User: The target is a HIT domain-containing protein from a Thermoplasmata archaeon: MPPGTPSAEPCIFCDIVAHRAPAYLVYEDAEAIAFLDIFPFTRGHLLVVPRHHVPRLTDLAPEEHAPYIRALATICRRAERLSPDYNVTLNQGAAAGQIVFHLHFHVIPRYGEANPFTPSARRRLSEEEARALVAELSPP

The starting design is a 78-residue minibinder: MKDKELKKLAKELAKKMSEDEIVDFLFDIKEVMQKVTEKESLKEYAPKIGSGDNKAVRKLANYLMREAFKRGNPIYIS

The predicted pose of the binder on its target:
Amino acid sequence: MPPGTPSAEPCIFCDIVAHRAPAYLVYEDAEAIAFLDIFPFTRGHLLVVPRHHVPRLTDLAPEEHAPYIRALATICRRAERLSPDYNVTLNQGAAAGQIVFHLHFHVIPRYGEANPFTPSARRRLSEEEARALVAELSPP
Amino acid sequence: MKDKELKKLAKELAKKMSEDEIVDFLFDIKEVMQKVTEKESLKEYAPKIGSGDNKAVRKLANYLMREAFKRGNPIYIS
Repeated sequence: MPPGTPSAEPCIFCDIVAHRAPAYLVYEDAEAIAFLDIFPFTRGHLLVVPRHHVPRLTDLAPEEHAPYIRALATICRRAERLSPDYNVTLNQGAAAGQIVFHLHFHVIPRYGEANPFTPSARRRLSEEEARALVAELSPP
Repeated sequence: MKDKELKKLAKELAKKMSEDEIVDFLFDIKEVMQKVTEKESLKEYAPKIGSGDNKAVRKLANYLMREAFKRGNPIYIS
């Protein structure tokens, strides 16, 4: 299969998928990987990333759609350990706020708080919080 | 700006900037790419990157995140 990104373009999510860069992983299978957003909007904010590098959902081959959505649904079930309510969002393109051009869905648990989607929410997830979340969101 | 030059700039920035400065710079790149506002933190580098070149700015962000990982400071924004 042809790659979705030119080989010369850097992609930090490709590095995470290849385990060349660390992340707080909670899920992986043959099609996808999921890890914590380290500048979360809410506790347990997750990123669901296909292993295949494509920048947009519309670049993903049709046969890859179902396996990717199954991975997303699995992650949503993991997020339900934290809260029954969550947002699932996709930012596609720079104007929509995408900075890493490797397709990813956000799964953002909600706890009844006021609007968490503000610029002032940019706080780094601590190592302790990350470890607790990985333990809670991974299989026993 | 060519990939070699972007890599060199990312190495320079990673050496000079604290963790907090790198994080702020990356979020400033995101806002500039969204055309929300101009950012002072990017002014110094605008001549090197090329005005209005979102591809070069995006590559710089990714190279900078890679450099941060290499130096034991895993930073990524999405």

Where do they meet?

Expert: Binder helix 2 lies against target Phe39 and Ile99, helix 4 covers target Pro10 and Ile12, and the binder's tail reaches target Asp37 and His104. All structures and binding effects here come from computational prediction, not laboratory measurement.

User: In helix 2, Val23 touches target Phe39, Glu31 grazes target Arg122, and Met33 meets target Ala94. Are Val23 to Ile, Glu31 to Lys and Met33 to Tyr together predicted to be gain-of-affinity substitutions?

Expert: No, predicted affinity is about unchanged, so the start remains the running best. Ile23 keeps its contact, while Lys31 and Tyr33 find no steady partner.

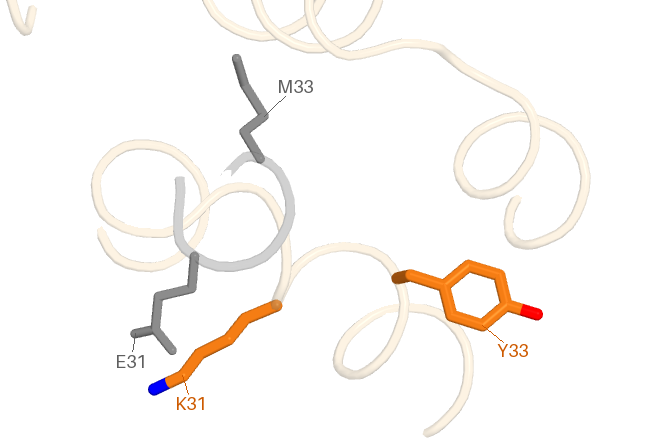
Met33 to Tyr and Glu31 to Lys, old side chains gray and new orange; target residues, otherwise blue, are too distant to appear. These views use one predicted model apiece and draw its polar contacts as dashes; the text follows the consensus of the predictions, so the two can differ.

User: Terminal Ser78 hydrogen-bonds to target Asp37, Ile99 and His104. Would Ser78 to Gln be expected to raise or lower binding?

Expert: Lower it, most likely. No reliable pose emerges, suggesting that glutamine is too long for this pocket.

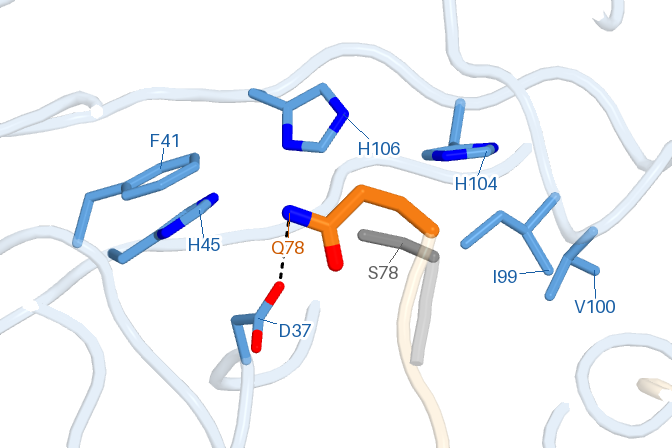
Ser78 to Gln, with target Asp37, Ile99 and His104.

User: What happens to predicted binding with Glu31 to Asp, beside target Arg122?

Expert: It likely goes up, making this the running best. Asp31 has no steady partner, so contacts don't explain the gain.

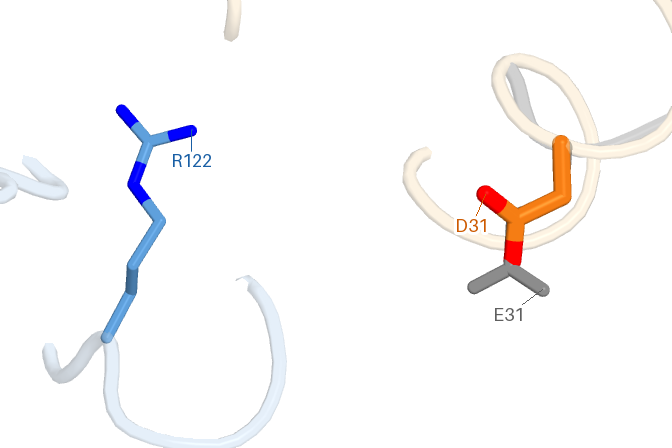
Glu31 to Asp, with target Arg122.

User: Phe27 rests on target Phe39 and Arg122. In the binder's strand, Ile75 grazes target Ile38, while Tyr76 nestles among target Ile12, Ile16 and Phe35, hydrogen-bonding to target Leu36's backbone. Would Phe27 to Tyr, Ile75 to Leu and Tyr76 to Phe make predicted binding weaker or stronger?

Expert: Much weaker, most likely, with no dependable pose. Losing Tyr76's hydroxyl may matter, though that change isn't isolated.

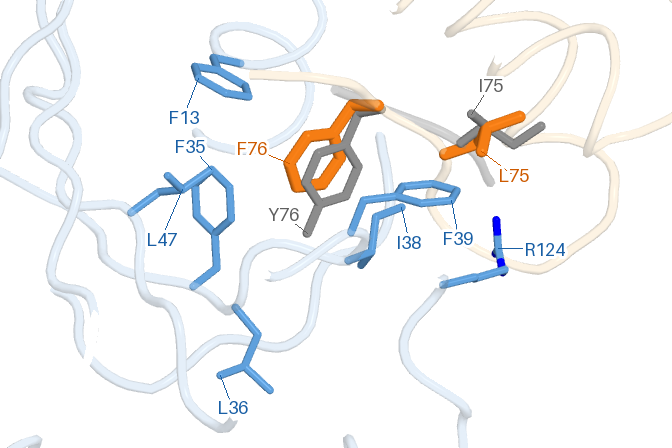
Tyr76 to Phe and Ile75 to Leu, with target Phe35, Leu36 and Ile38.

User: Val23 touches target Phe39; loop residues Asn73 and Pro74 respectively graze target Arg124 and touch target Pro22. Are Val23 to Ile, Asn73 to Tyr and Pro74 to Met expected to gain affinity?

Expert: Yes, predicted affinity improves, and all three carry forward. Met74 keeps a backbone hydrogen bond to target Arg124 and spreads over target Pro22, Ala23, Tyr24 and Ile38. That broader hydrophobic contact plausibly helps, as Ile23 and Tyr73 add no partners.

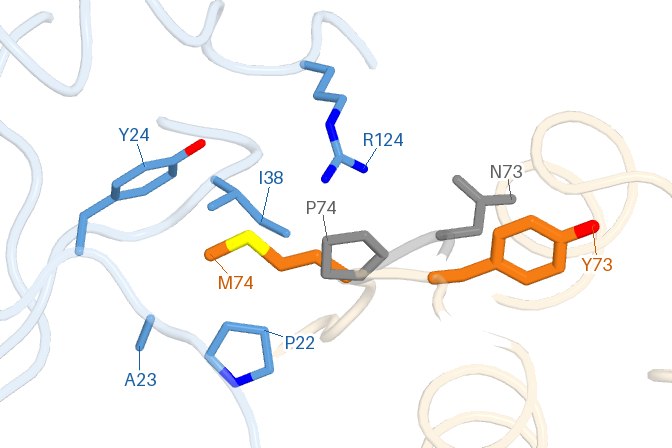
Pro74 to Met and Asn73 to Tyr, with target Pro22, Tyr24 and Ile38.

User: Asp31 now bonds with target Ser120 and Arg122. In helix 4, Asn62 hydrogen-bonds to target Ile99, and Met65 touches target Ile12 and Val100. Would Asp31 to Leu, Asn62 to Val and Met65 to Trp be expected to raise or lower binding?

Expert: Lower it sharply, most likely. The binder's placement becomes uncertain, perhaps through lost polar bonds or crowding by tryptophan.

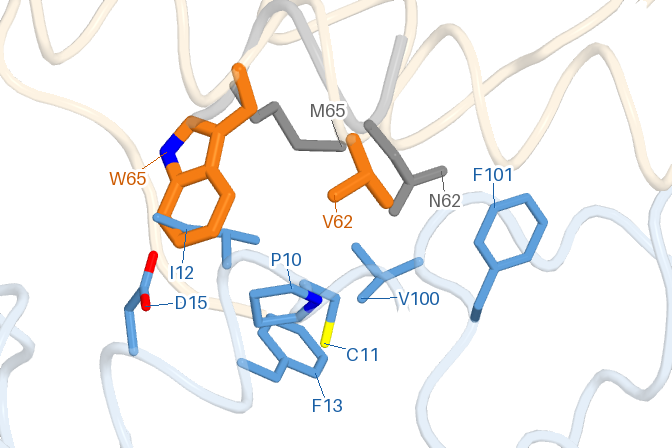
Asn62 to Val and Met65 to Trp, overlaid on the earlier pose, with target Ile12, Val100 and Phe101.

User: Gln34 in helix 2 lies against target Gly97. What happens in the Gln34 to Lys variant?

Expert: Predicted binding goes down. Lys34 holds no contact, and binder Lys30 and Met33 lose target Ile99, suggesting this helix end loosens.

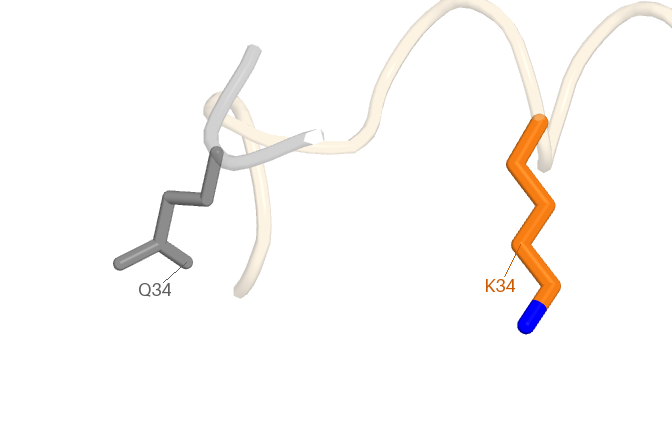
Gln34 to Lys, with no target residue near enough to draw.

User: Glu19 and Arg66 form salt bridges with target Arg124 and Asp15 respectively, and Tyr76 bonds to target Leu36. Would Glu19 to Arg, Arg66 to Lys and Tyr76 to Phe make modelled binding weaker or stronger?

Expert: Far weaker, most likely, without a trustworthy pose. The missing hydroxyl is again a suspect, as is repulsion between Arg19 and target Arg124.

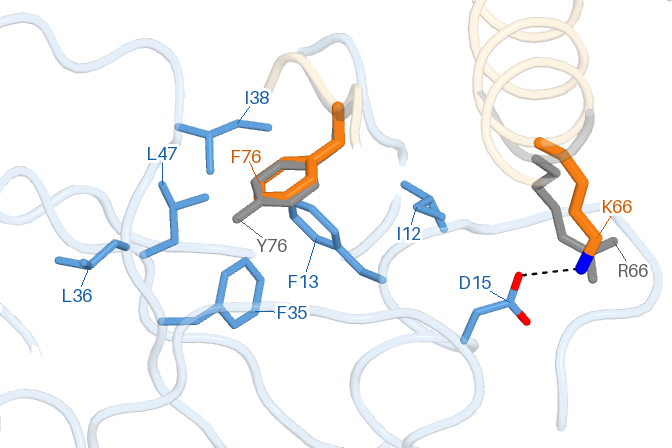
Tyr76 to Phe and Arg66 to Lys, with target Asp15, Phe35 and Leu36.

User: Val36 in a loop and Leu42 in helix 3 lack steady contacts; Phe69 in helix 4 touches target Ile12, Asp15, Arg20, Ala21 and Pro22. Are Val36 to Gly, Leu42 to Ile and Phe69 to Val predicted to be gain-of-affinity substitutions?

Expert: Yes, predicted affinity improves greatly, and all three stay. Val69 touches only target Ala21 and Pro22, while Tyr63 gains target Pro10 and Tyr76 gains target Ala23. A smaller side chain may let the binder settle, though the other substitutions could act indirectly.

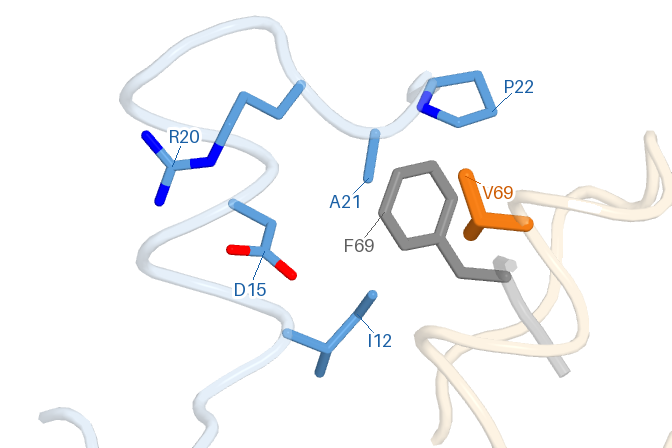
Phe69 to Val, with target Arg20, Ala21 and Pro22.

User: In helix 4, Val57 has no steady partner and Lys59 pairs with target Glu9. Would Val57 to Leu and Lys59 to Ile be expected to raise or lower binding?

Expert: Raise it, most likely; both join the running best. Leu57 stays off the target, while Ile59 lies against target Glu9 and Pro10. Nonpolar packing may outweigh the lost salt bridge.

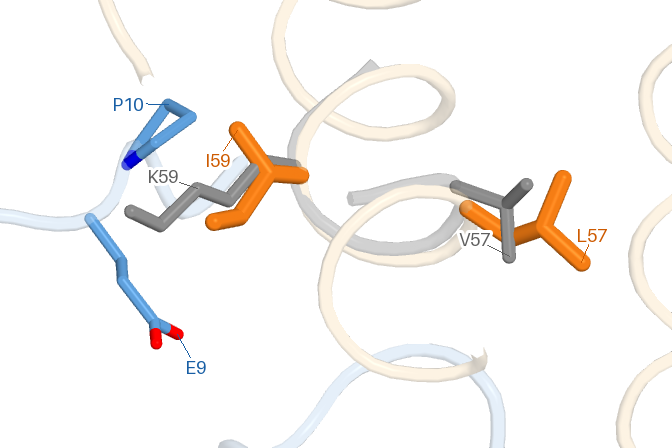
Lys59 to Ile and Val57 to Leu, with target Glu9 and Pro10.

User: Asp3 in helix 1 grazes target Pro10, Ile23 touches target Phe39, and Tyr73 skims target Pro22. What happens with Asp3 to Tyr, Ile23 to Val and Tyr73 to Lys?

Expert: Predicted binding stays about level, so none is kept. Tyr3 engages target Ala8, Glu9 and Pro10, but Ser78 loses its bonds to target Ile99 and His104, possibly cancelling the benefit.

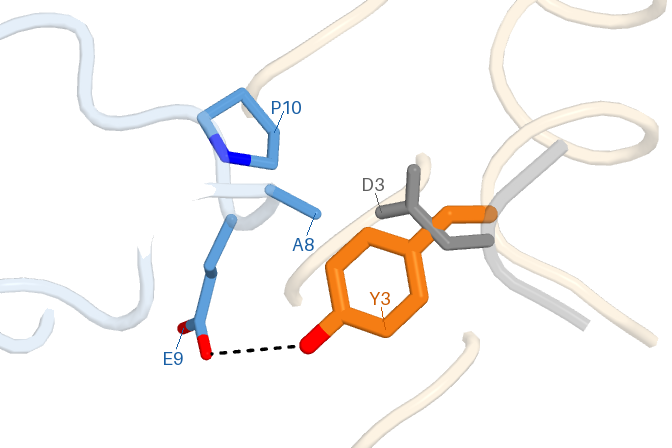
Asp3 to Tyr, with target Ala8, Glu9 and Pro10.

User: Phe27 touches target Phe39 and Arg122, Asn62 now bonds to target Ile12's backbone, and Ile77 contacts target Phe39 and Ile99. Would Phe27 to Ala, Asn62 to Arg and Ile77 to Tyr make predicted binding weaker or stronger?

Expert: Much weaker, most likely. Arg62 gains a salt bridge with target Glu9, but Ala27 loses target Phe39 and Tyr77 loses target Ile99. The lost packing may dominate.

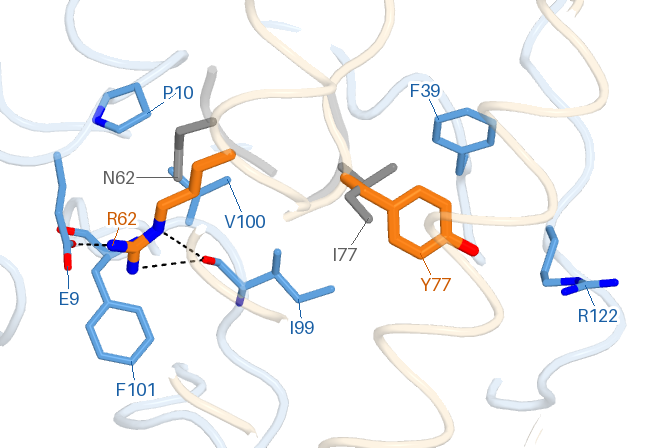
Asn62 to Arg and Ile77 to Tyr, with target Glu9, Phe39 and Ile99.

User: Does computed affinity gain from Phe27 to Ala with Ile59 to Thr, where the old residues cover target Phe39 and Arg122, and target Glu9 and Pro10?

Expert: No, predicted affinity falls steeply. Ala27 has no lasting contact and Thr59 keeps only target Pro10, again suggesting the aromatic ring matters.

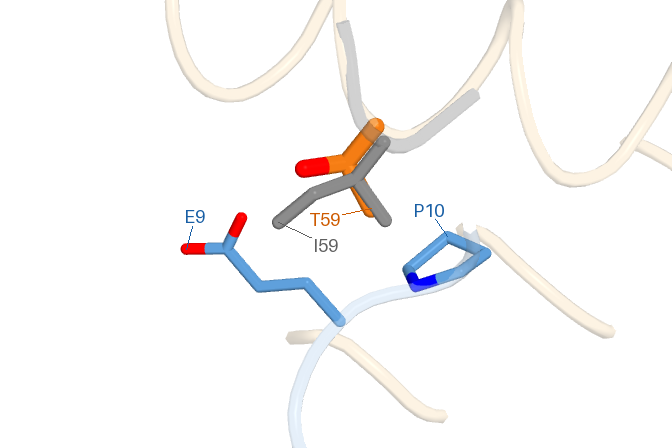
Ile59 to Thr, with target Glu9 and Pro10.

User: Glu19 in helix 2 pairs with target Arg124. Would Glu19 to Tyr be expected to raise or lower binding?

Expert: Neither; predicted binding holds roughly level, and Glu19 stays. Tyr19 hydrogen-bonds to the same arginine, so the salt bridge seems replaceable.

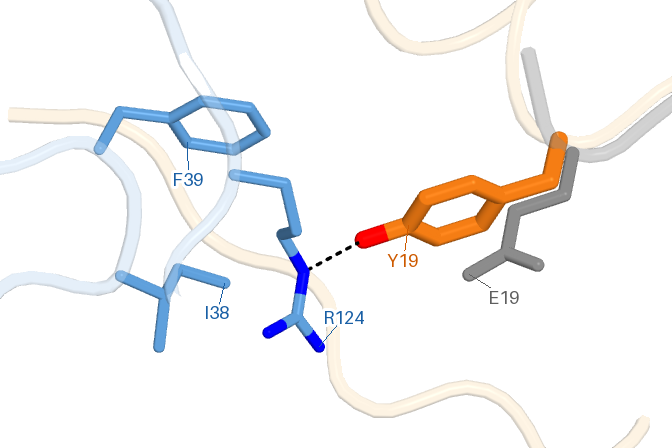
Glu19 to Tyr, with target Ile38, Phe39 and Arg124.

User: Lys55 grazes target Glu9, Arg66 meets target Pro10 and Asp15, and Ile75 skims target Ile38. What happens with Lys55 to Arg, Arg66 to Phe and Ile75 to Val?

Expert: Binding is predicted to go down. Arg55 and Val75 make little contact. Phe66 retains target Pro10 but cannot pair with target Asp15, a plausible cause.

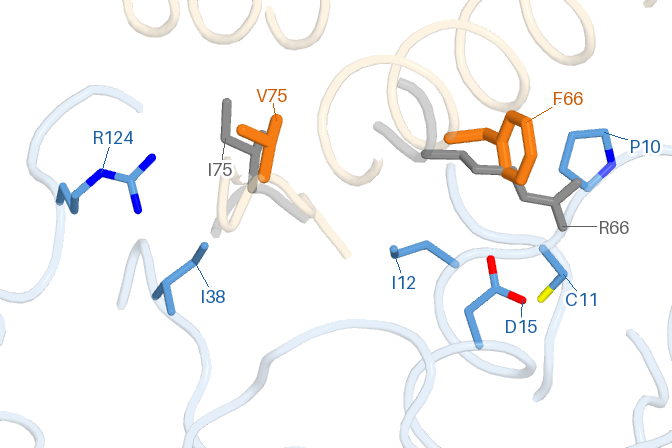
Arg66 to Phe and Ile75 to Val, with target Pro10, Asp15 and Ile38.

User: Glu19 pairs with target Arg124, Phe27 covers target Phe39, and Val69 touches target Ala21 and Pro22. Would Glu19 to Gln, Phe27 to Val and Val69 to Ile make modelled binding weaker or stronger?

Expert: Far weaker, most likely. Ile69 adds target Ile12, but Gln19 and Val27 lose their partners, which probably costs more.

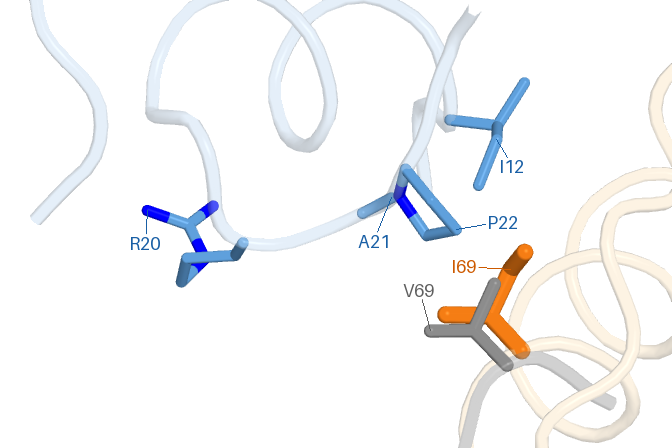
Val69 to Ile, with target Ile12, Ala21 and Pro22.

User: Which design is best overall?

Expert: The one completed by Val57 to Leu and Lys59 to Ile, predicted to bind far better than the start: MKDKELKKLAKELAKKMSEDEIIDFLFDIKDVMQKGTEKESIKEYAPKIGSGDNKALRILANYLMREAVKRGYMIYIS

It also carries Ile23, Asp31, Gly36, Ile42, Val69, Tyr73 and Met74.

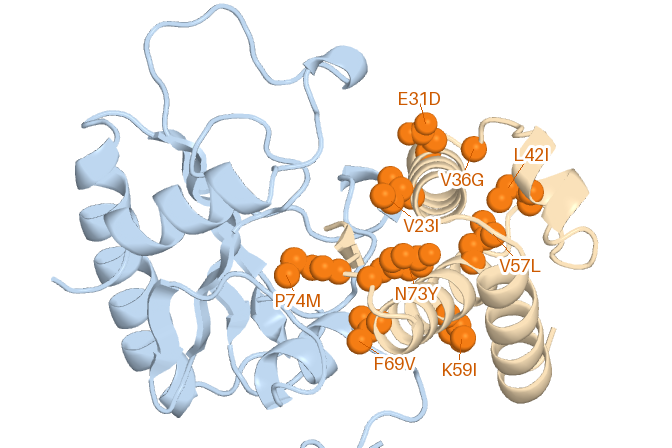
The final complex, target pale blue and binder pale orange, with changed side chains as orange spheres.

User: What does this target want from a binder?

Expert: The predictions favor a tail with Tyr76 for hydrophobic packing and a hydrogen bond, aliphatic Ile77, and small, polar Ser78. In the helices, they favor aromatic Phe27 against target Phe39, Gln34 beside target Gly97, hydrogen-bonding Asn62, and Arg66 opposite target Asp15. Nonpolar Ile59, compact Val69 and flexible Met74 accompany predicted gains, though none is tested alone.

They disfavor glutamine at binder position 78 and lysine at 34. On the evidence of combined substitutions, they also disfavor shrinking Phe27, removing Tyr76's hydroxyl or losing Arg66's charge.